# Changing a minibinder against a diguanylate cyclase

The target is a diguanylate cyclase from Gammaproteobacteria.

Target sequence: MADLDFFKQINDTHGHFIGDKVLIHFSQTVKSLLSESDLFGRVGGEEFAILLPNTDLEDAFQLADSIRQAISNTVLELEGKAVSYTVSLGVEASEPEDQVIDELFKRADLKLYGAKDNGRDRVEK

Starting binder: MSKEEKIESLREFAKIFLKNLGKAEDSGDEEEIEDIKNFIRALQERAEKLEGSDIGFTIILIRLSRIKIR

The two are predicted to dock like this:
Amino acid sequence: MADLDFFKQINDTHGHFIGDKVLIHFSQTVKSLLSESDLFGRVGGEEFAILLPNTDLEDAFQLADSIRQAISNTVLELEGKAVSYTVSLGVEASEPEDQVIDELFKRADLKLYGAKDNGRDRVEK
Amino acid sequence: MSKEEKIESLREFAKIFLKNLGKAEDSGDEEEIEDIKNFIRALQERAEKLEGSDIGFTIILIRLSRIKIR
């Protein structure tokens, strides 16, 4: 919650151009790492979700960490400025006892919160 | 999970993001609104085309932070 305004601060200070370019770069980077069967989309201002069918927790964690590293290792050059950013990720797999996907979502959300609380630029599983 | 249970799960997952869509509509950010609509639509379309090969789901939730400009 404390970082909800980072994106807003950038847009307020530098206009929407840099923020929009970061979102575009992030989306392109993620899409390059996904298969056609995976669903990826924006679910909030600076929040995104990936749904991975037929993927176990360890493979999803490796994918999430690949995303994290690709983003952390990138510096964008925009209008003569060097722009960098990080992401925090929460990963959770369905369990046989899950009755509804809401239970899975809530566990993934807790892992995302933990990644943010523990220093950001990390994947929690 | 049966095929019917998988379909219902995807529909319930899409419903989670209807609240987020409402918030985005209140804010008036047209790109955010369209992006959230597209994801909800993709979930609903997957539910309509679900085949018996889908066994379970793993979710990655992602938040962007720490944007630095130099």
């Amino acid at each position: 919650m404390a970082d909800l305004d980072f994106f807003k601060q950038i847009n307020d200070t530098h206009g929407h151009f840099i923020g929009d370019k970061v979102l575009i770069h992030f989306s392109q980077t993620v899409k390059s790492l996904l298969s056609e069967s995976d669903l990826f989309g924006r679910v909030g201002g600076e929040e995104f979700a990936i749904l991975l069918p037929n993927t176990d927790l360890e493979d999803a964690f490796q994918l999430a960490d690949s995303i994290r590293q690709a983003i952390s290792n990138t510096v964008l050059e925009l209008e003569g400025k060097a722009v960098s950013y990080t992401v925090s990720l929460g990963v959770e797999a369905s369990e046989p006892e899950d009755q509804v996907i809401d239970e899975l979502f809530k566990r993934a959300d807790l892992k995302l919160y933990g990644a943010k609380d523990n220093g950001r630029d990390r994947v929690e599983k | 999970m049966s095929k019917e249970e998988k379909i219902e799960s995807l529909r319930e997952f899409a419903k989670i993001f209807l609240k987020n869509l409402g918030k985005a509509e209140d804010s008036g950010d047209e790109e955010e609104i369209e992006d959230i609509k597209n994801f909800i639509r993709a979930l609903q379309e997957r539910a309509e085309k679900l085949e018996g090969s889908d066994i379970g789901f793993t979710i990655i939730l992602i938040r962007l932070s720490r944007i630095k400009i130099r």

All structures and binding outcomes here are computed predictions, with no measured affinity behind them.

## 1. R46E and I62L

It would seem from the prediction that R46E with I62L leaves affinity lower. In the binder's second helix, Glu46 still touches target Leu39 but loses arginine's hydrogen bond to the backbone of target Ser37. In the first strand, Leu62 keeps isoleucine's hydrophobic partners and adds target Phe48 and Ala49. The lost bond is a plausible cost, though either change could be responsible.

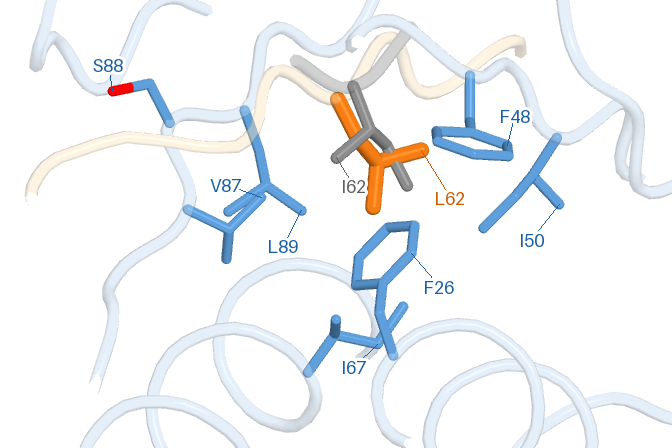
I62L beside target Phe26, Phe48, Ile50 and Leu89, with the old side chain in gray, the new in orange and target residues in blue. The close-ups each come from a single predicted structure, whose polar contacts are dashed; the description keeps to bonds found in a majority of the models.

## 2. L43M

Binding-wise, the L43M variant is predicted to be impaired. Binder Leu43, in the second helix, rests against target Leu39, while methionine reaches Leu51 as well. The added contact does not explain the decline, although a more flexible side chain may cost more to hold in place.

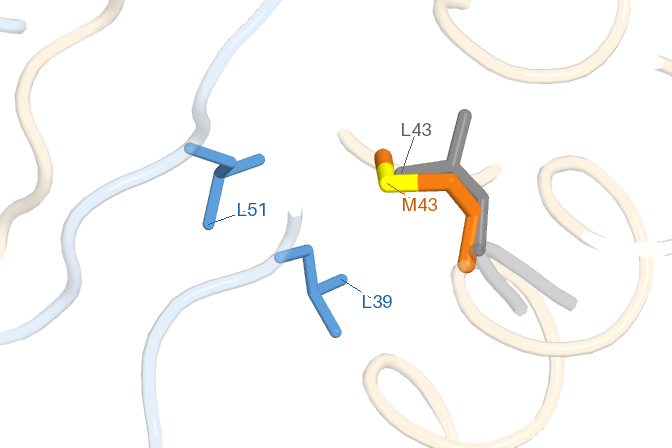
L43M with target Leu39 and Leu51.

## 3. F57R

The binder with F57R should bind far less avidly than the running best. Binder Phe57 opens the first strand, laying its ring against target Leu51 and Pro53 while its backbone bonds to Ser94. The variant cannot be placed reliably on the target, perhaps because a charged group suits this nonpolar patch poorly.

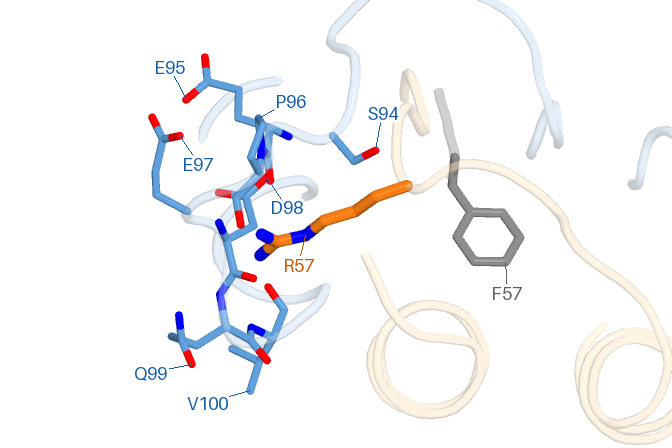
F57R laid onto the earlier design's pose, near target Ser94, Glu95 and Pro96.

## 4. D35Y and I62N

In terms of predicted binding, D35Y with I62N is a long step backward. Binder Asp35, in the second helix, forms a salt bridge with target Arg42, and binder Ile62 nestles among target Phe26, Ile50, Val87 and Leu89. No dependable binding mode emerges for the variant. Removing the charge partner and putting an amide among hydrocarbons could each be costly.

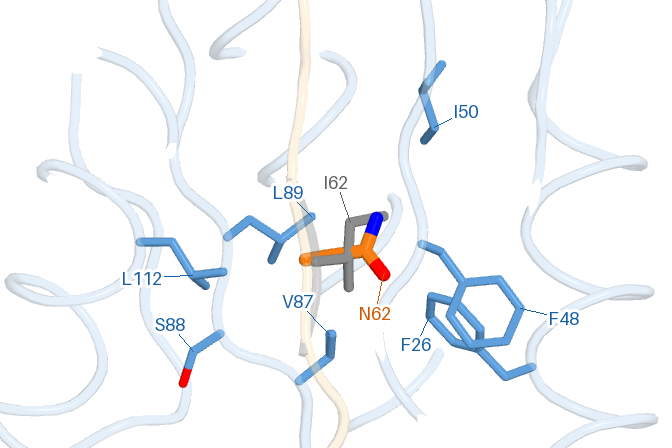
I62N among target Phe26, Ile50, Val87 and Leu89.

## 5. F13N and L61A

With F13N and L61A in place, the binder is expected to bind much more loosely. Phe13, in its first helix, covers target Leu51, Ile101 and Phe105. Leu61, in its first strand, meets target Ala49, Phe105, Ala108, Asp109 and Leu112. The variant's placement is uncertain. Both changes shrink side chains around target Phe105 and may leave that surface poorly covered.

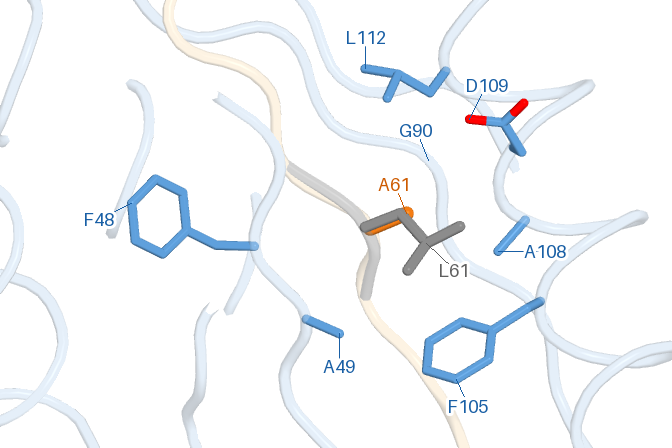
L61A with target Phe105, Ala108, Asp109 and Leu112.

## 6. E32D

In the E32D variant, the modelled interaction is weakened. Binder Glu32 extends from the second helix to target Arg42 and Gly44 and hydrogen-bonds to the backbone of Gly45. Aspartate has the same charge but makes no lasting contact. Being one methylene shorter, it probably cannot reach this target loop.

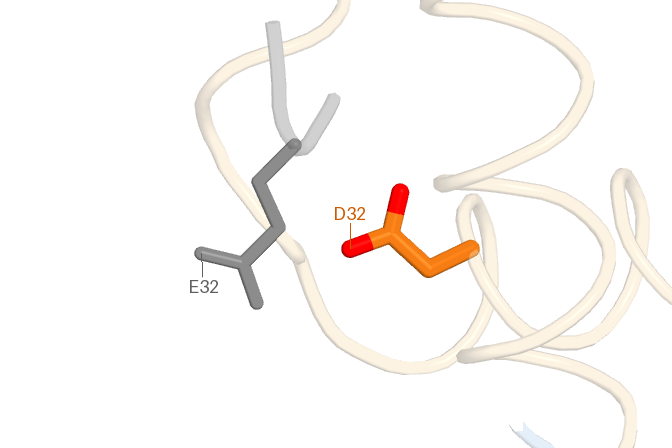
E32D with the old binder laid onto the new pose, where no target residue is close enough to be drawn.

## 7. L43S

It would seem that L43S leaves predicted affinity lower. The small, polar serine only grazes target Leu39, and nearby binder Arg46 loses its hold on the same residue. Since methionine also does worse, leucine's particular shape may matter more than size alone.

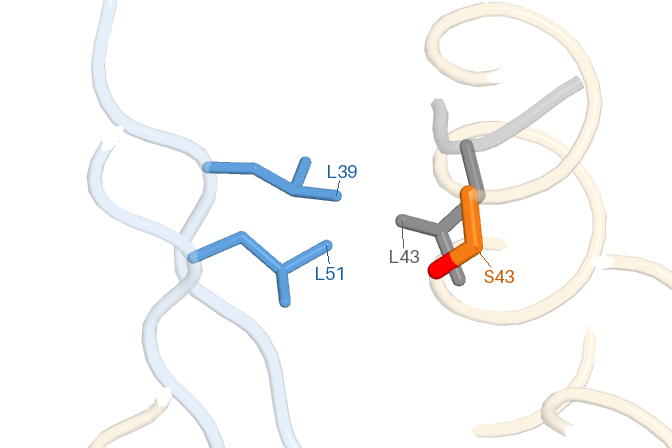
L43S with target Leu39 and Leu51.

## 8. E32P and F57I

Binding-wise, the variant with E32P and F57I is computed to be impaired. Binder Pro32 merely brushes target Arg42 and gives up the hydrogen bond to Gly45. Binder Ile57 keeps the backbone bonds to target Ser94 and the contact with Leu51, but trades Pro53 for Leu104. The loss of reach at position 32 echoes E32D, though the two changes cannot be separated here.

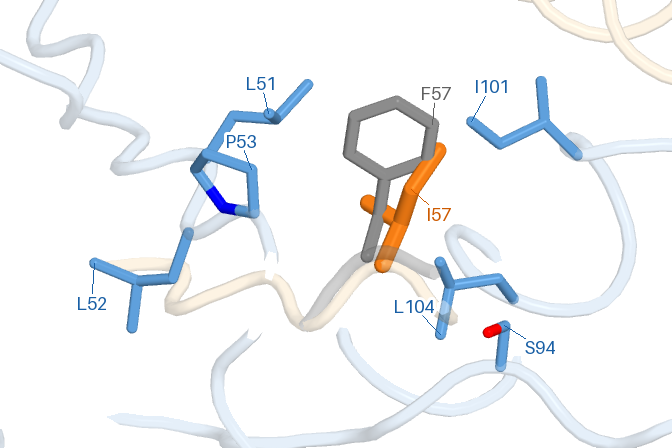
F57I with target Leu51, Pro53, Ser94 and Leu104.

## 9. D54H

The binder with D54H should bind far less avidly than the running best. Binder Asp54, in the loop before the first strand, hydrogen-bonds to target Asn54. With histidine, no trustworthy complex is obtained. One bond hardly explains so large an effect, so the small carboxylate may also help shape the loop.

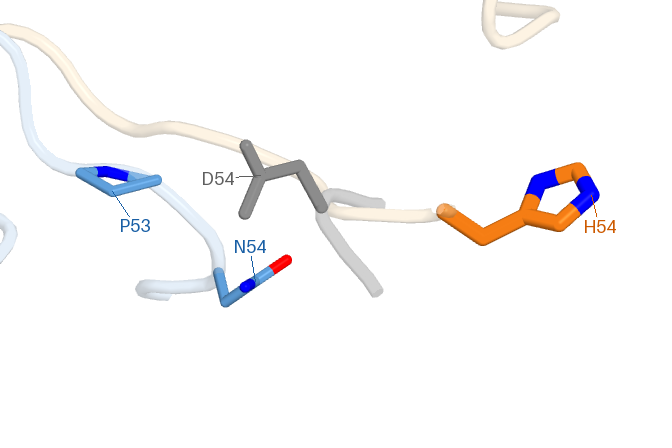
D54H laid onto the earlier design's pose, beside target Pro53 and Asn54.

## 10. L61R

In terms of predicted binding, L61R is a large improvement over the running best. Binder Leu61 presents only hydrocarbon to a site that includes an acid, target Asp109. Arginine forms salt bridges with target Glu47 and Asp109 and hydrogen-bonds to the backbone of Phe105. It gives up Ala49 and Leu112, but still lies along Phe105 and Ala108 and keeps the backbone bond to Gly90.

The site appears to want a long nonpolar stem with a positive tip, neither of which alanine supplies. This variant becomes the running best.

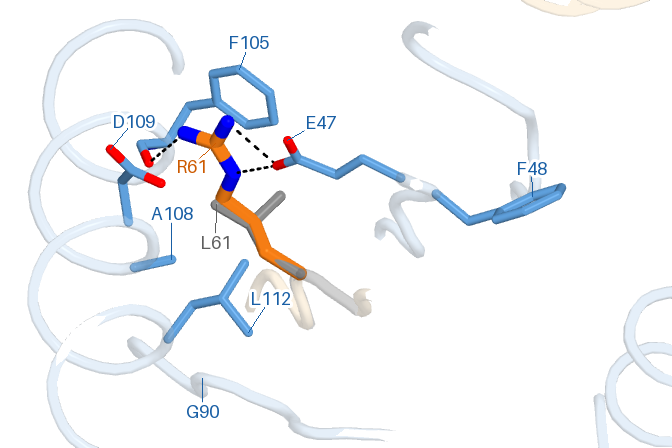
L61R with target Glu47, Phe105, Ala108 and Asp109.

## 11. L64T and R66M

With L64T and R66M added, the binder is expected to bind much more loosely. Binder Leu64, late in the first strand, fills an aromatic cluster of target Phe7, Phe26, Phe48 and Tyr85. Threonine keeps Phe7 and gains Phe6 but loses the other rings. In the following loop, Met66 ends a like-charge approach to target Arg120 and makes a backbone bond to Thr86. The underfilled cluster is the likelier cause, though neither change is tested alone.

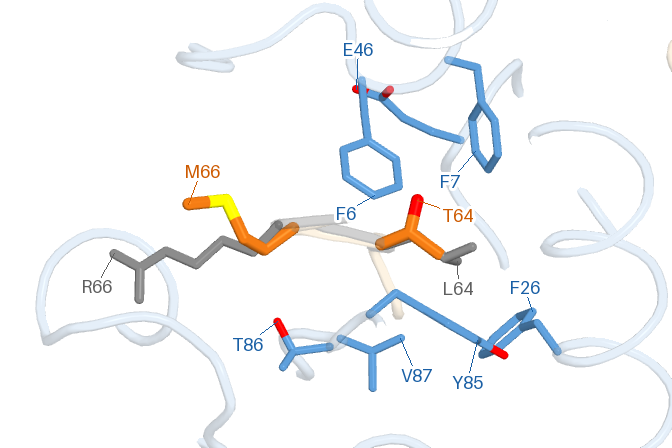
L64T and R66M with target Phe6, Phe7, Phe26, Tyr85 and Thr86.

## 12. F39W and S53P

In the variant with F39W and S53P, the modelled interaction is greatly weakened. Binder Phe39, in the second helix, lies over target Leu39, Phe40, Gly41, Val43 and Ala49. Tryptophan exchanges Phe40 for Leu51, and binder Ile36 loses target Val43. In the binder's loop, Pro53 drops serine's faint contact with target Asn54. The larger ring may displace the helix, or proline may distort the loop.

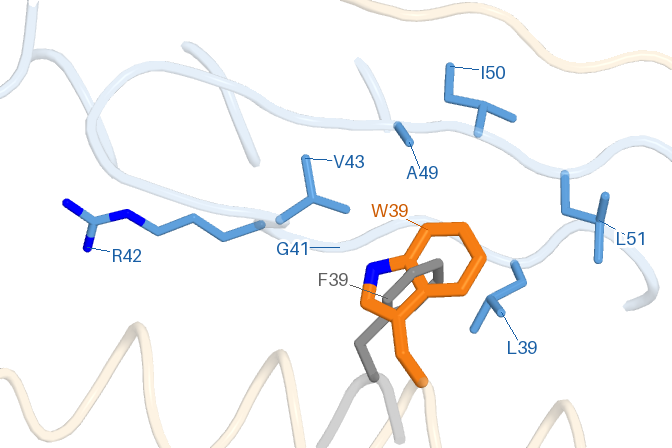
F39W with target Leu39, Gly41, Val43, Ala49 and Leu51.

## 13. I16A and R70Q

It would seem that I16A with R70Q leaves predicted affinity higher. In the binder's first helix, Ile16 sits against target Asp102, which alanine scarcely reaches. At the C-terminus, Gln70 keeps arginine's backbone bond to target Ala82. Withdrawing a hydrophobic group from a carboxylate might help, but the contacts offer no clear explanation and neither change can take the credit alone. Both join L61R in the running best.

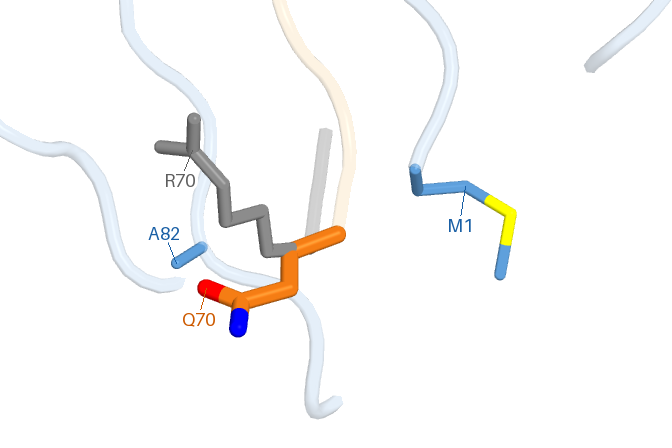
R70Q with target Met1 and Ala82.

## 14. K68L

Binding-wise, the K68L variant is predicted to be essentially unchanged. In the binder's second strand, lysine and leucine both engage target Ser84 through the backbone alone, which probably explains the tolerance. The running best keeps lysine.

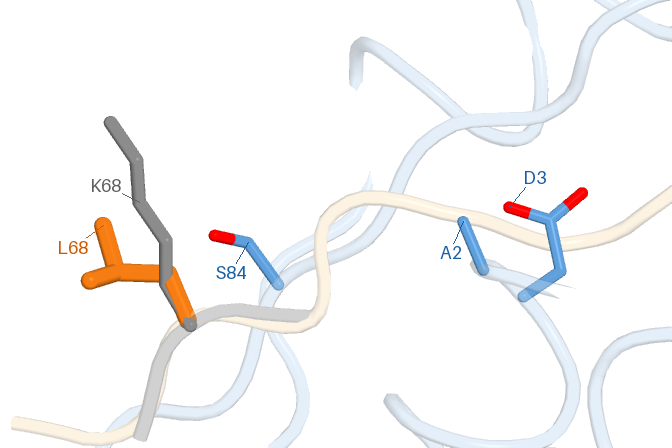
K68L with target Ala2, Asp3 and Ser84.

## 15. G56D and F57Y

The binder with G56D and F57Y should bind less avidly than the running best. Binder Asp56 keeps glycine's backbone bond to target Asn54 and adds another, but binder Asp54 and Ile55 lose theirs to that residue. Binder Tyr57 retains target Leu51 and Pro53 while exchanging Ile101 for Leu52. The loop may need glycine's freedom, or the added hydroxyl may fit poorly.

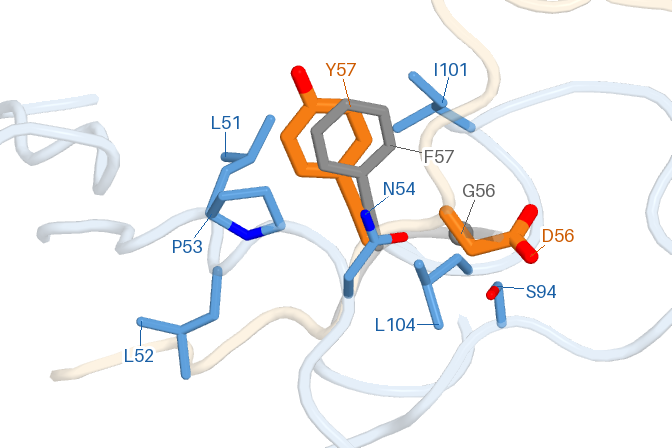
G56D and F57Y with target Leu51, Pro53, Asn54 and Ile101.

## 16. D35W

In terms of predicted binding, D35W is a major step backward. Binder Trp35 still touches target Arg42 and newly reaches Leu23, Ser27 and Phe48, but the salt bridge is gone. Its helix neighbors Glu32, Ile36 and Phe39 also lose contacts. As the earlier tyrosine variant hints, aromatic bulk seems a poor substitute for a small acid here.

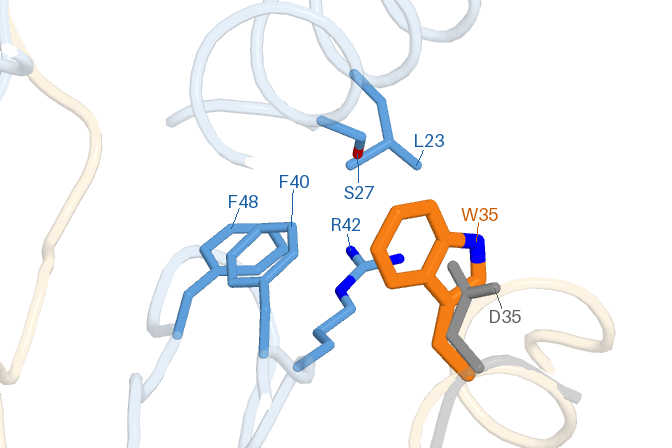
D35W with target Leu23, Ser27, Arg42 and Phe48.

## 17. Q70F

With Q70F in place, the binder is expected to bind about as before. Binder Phe70 keeps the backbone bond to target Ala82 and adds side-chain contact with Met1 and Ala82. Such contact at a chain end may be too loose to matter. The running best keeps glutamine.

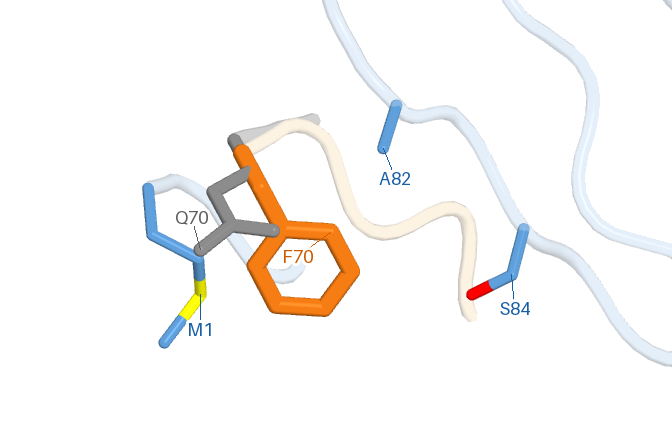
Q70F with target Met1, Ala82 and Ser84.

## 18. T58A and S65P

In the variant with T58A and S65P, the modelled interaction is greatly weakened. Both changes lie in the binder's first strand. Ala58 keeps the backbone bond to target Leu52 but loses threonine's hydrogen bond to Thr55 and its contact with Ala60. Pro65 loses all of serine's hydrogen bonds to target Thr86, although binder Arg66 picks up a backbone bond there. Proline lacks an amide hydrogen and probably disrupts strand pairing, but T58A may contribute too.

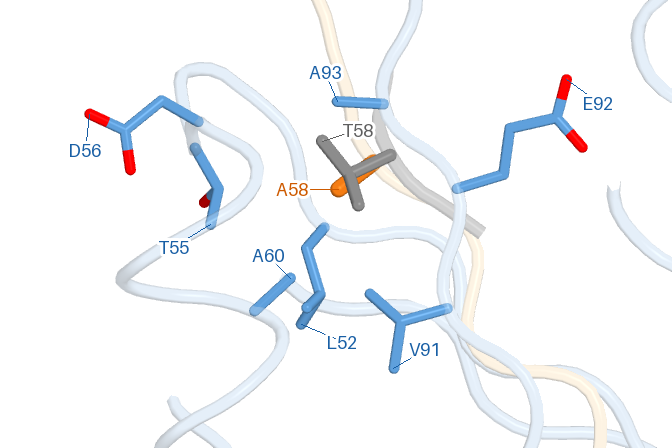
T58A with target Leu52, Thr55, Ala60 and Ala93.

## The resulting design

The best design overall carries I16A, L61R and R70Q. It is predicted to bind far better than the starting binder, with a confidently modelled interface.

Final binder: MSKEEKIESLREFAKAFLKNLGKAEDSGDEEEIEDIKNFIRALQERAEKLEGSDIGFTIIRIRLSRIKIQ

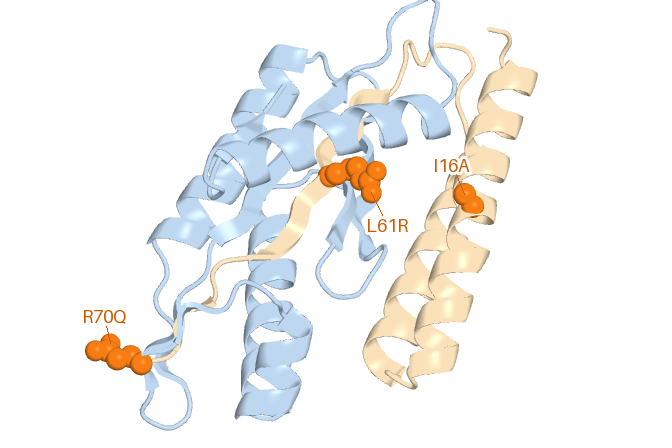
The final complex, with the target in pale blue, the binder in pale orange and the side chains that differ from the start as orange spheres.

## What this target wants from a binder

The predictions favor a binder whose first strand, residues 57 to 65, pairs with target strands on both sides. Phe57, Ile59, Ile60, Ile62 and Leu64 supply hydrophobic side chains, while Thr58 and Ser65 add hydrogen bonds. The clearest preference is for arginine at binder position 61, bridging target Glu47 and Asp109.

In the binder's helices, the models favor nonpolar cover from Phe13, Phe39 and Leu43, the reach of Glu32 to the target's Gly45 loop, and the small acid Asp35 opposite target Arg42. The loop before the strand fares best with Asp54 and Gly56 beside target Asn54. Ala16 and Gln70 are favored as a pair, and positions 68 and 70, held mainly by their backbones, tolerate the hydrophobic replacements tried.

The predictions argue against arginine at binder position 57, aromatic bulk at 35 and shortening at 32. Paired changes also suggest avoiding polar or undersized residues in the hydrophobic sites, and proline in the first strand. Added contacts alone are no guide to better predicted binding.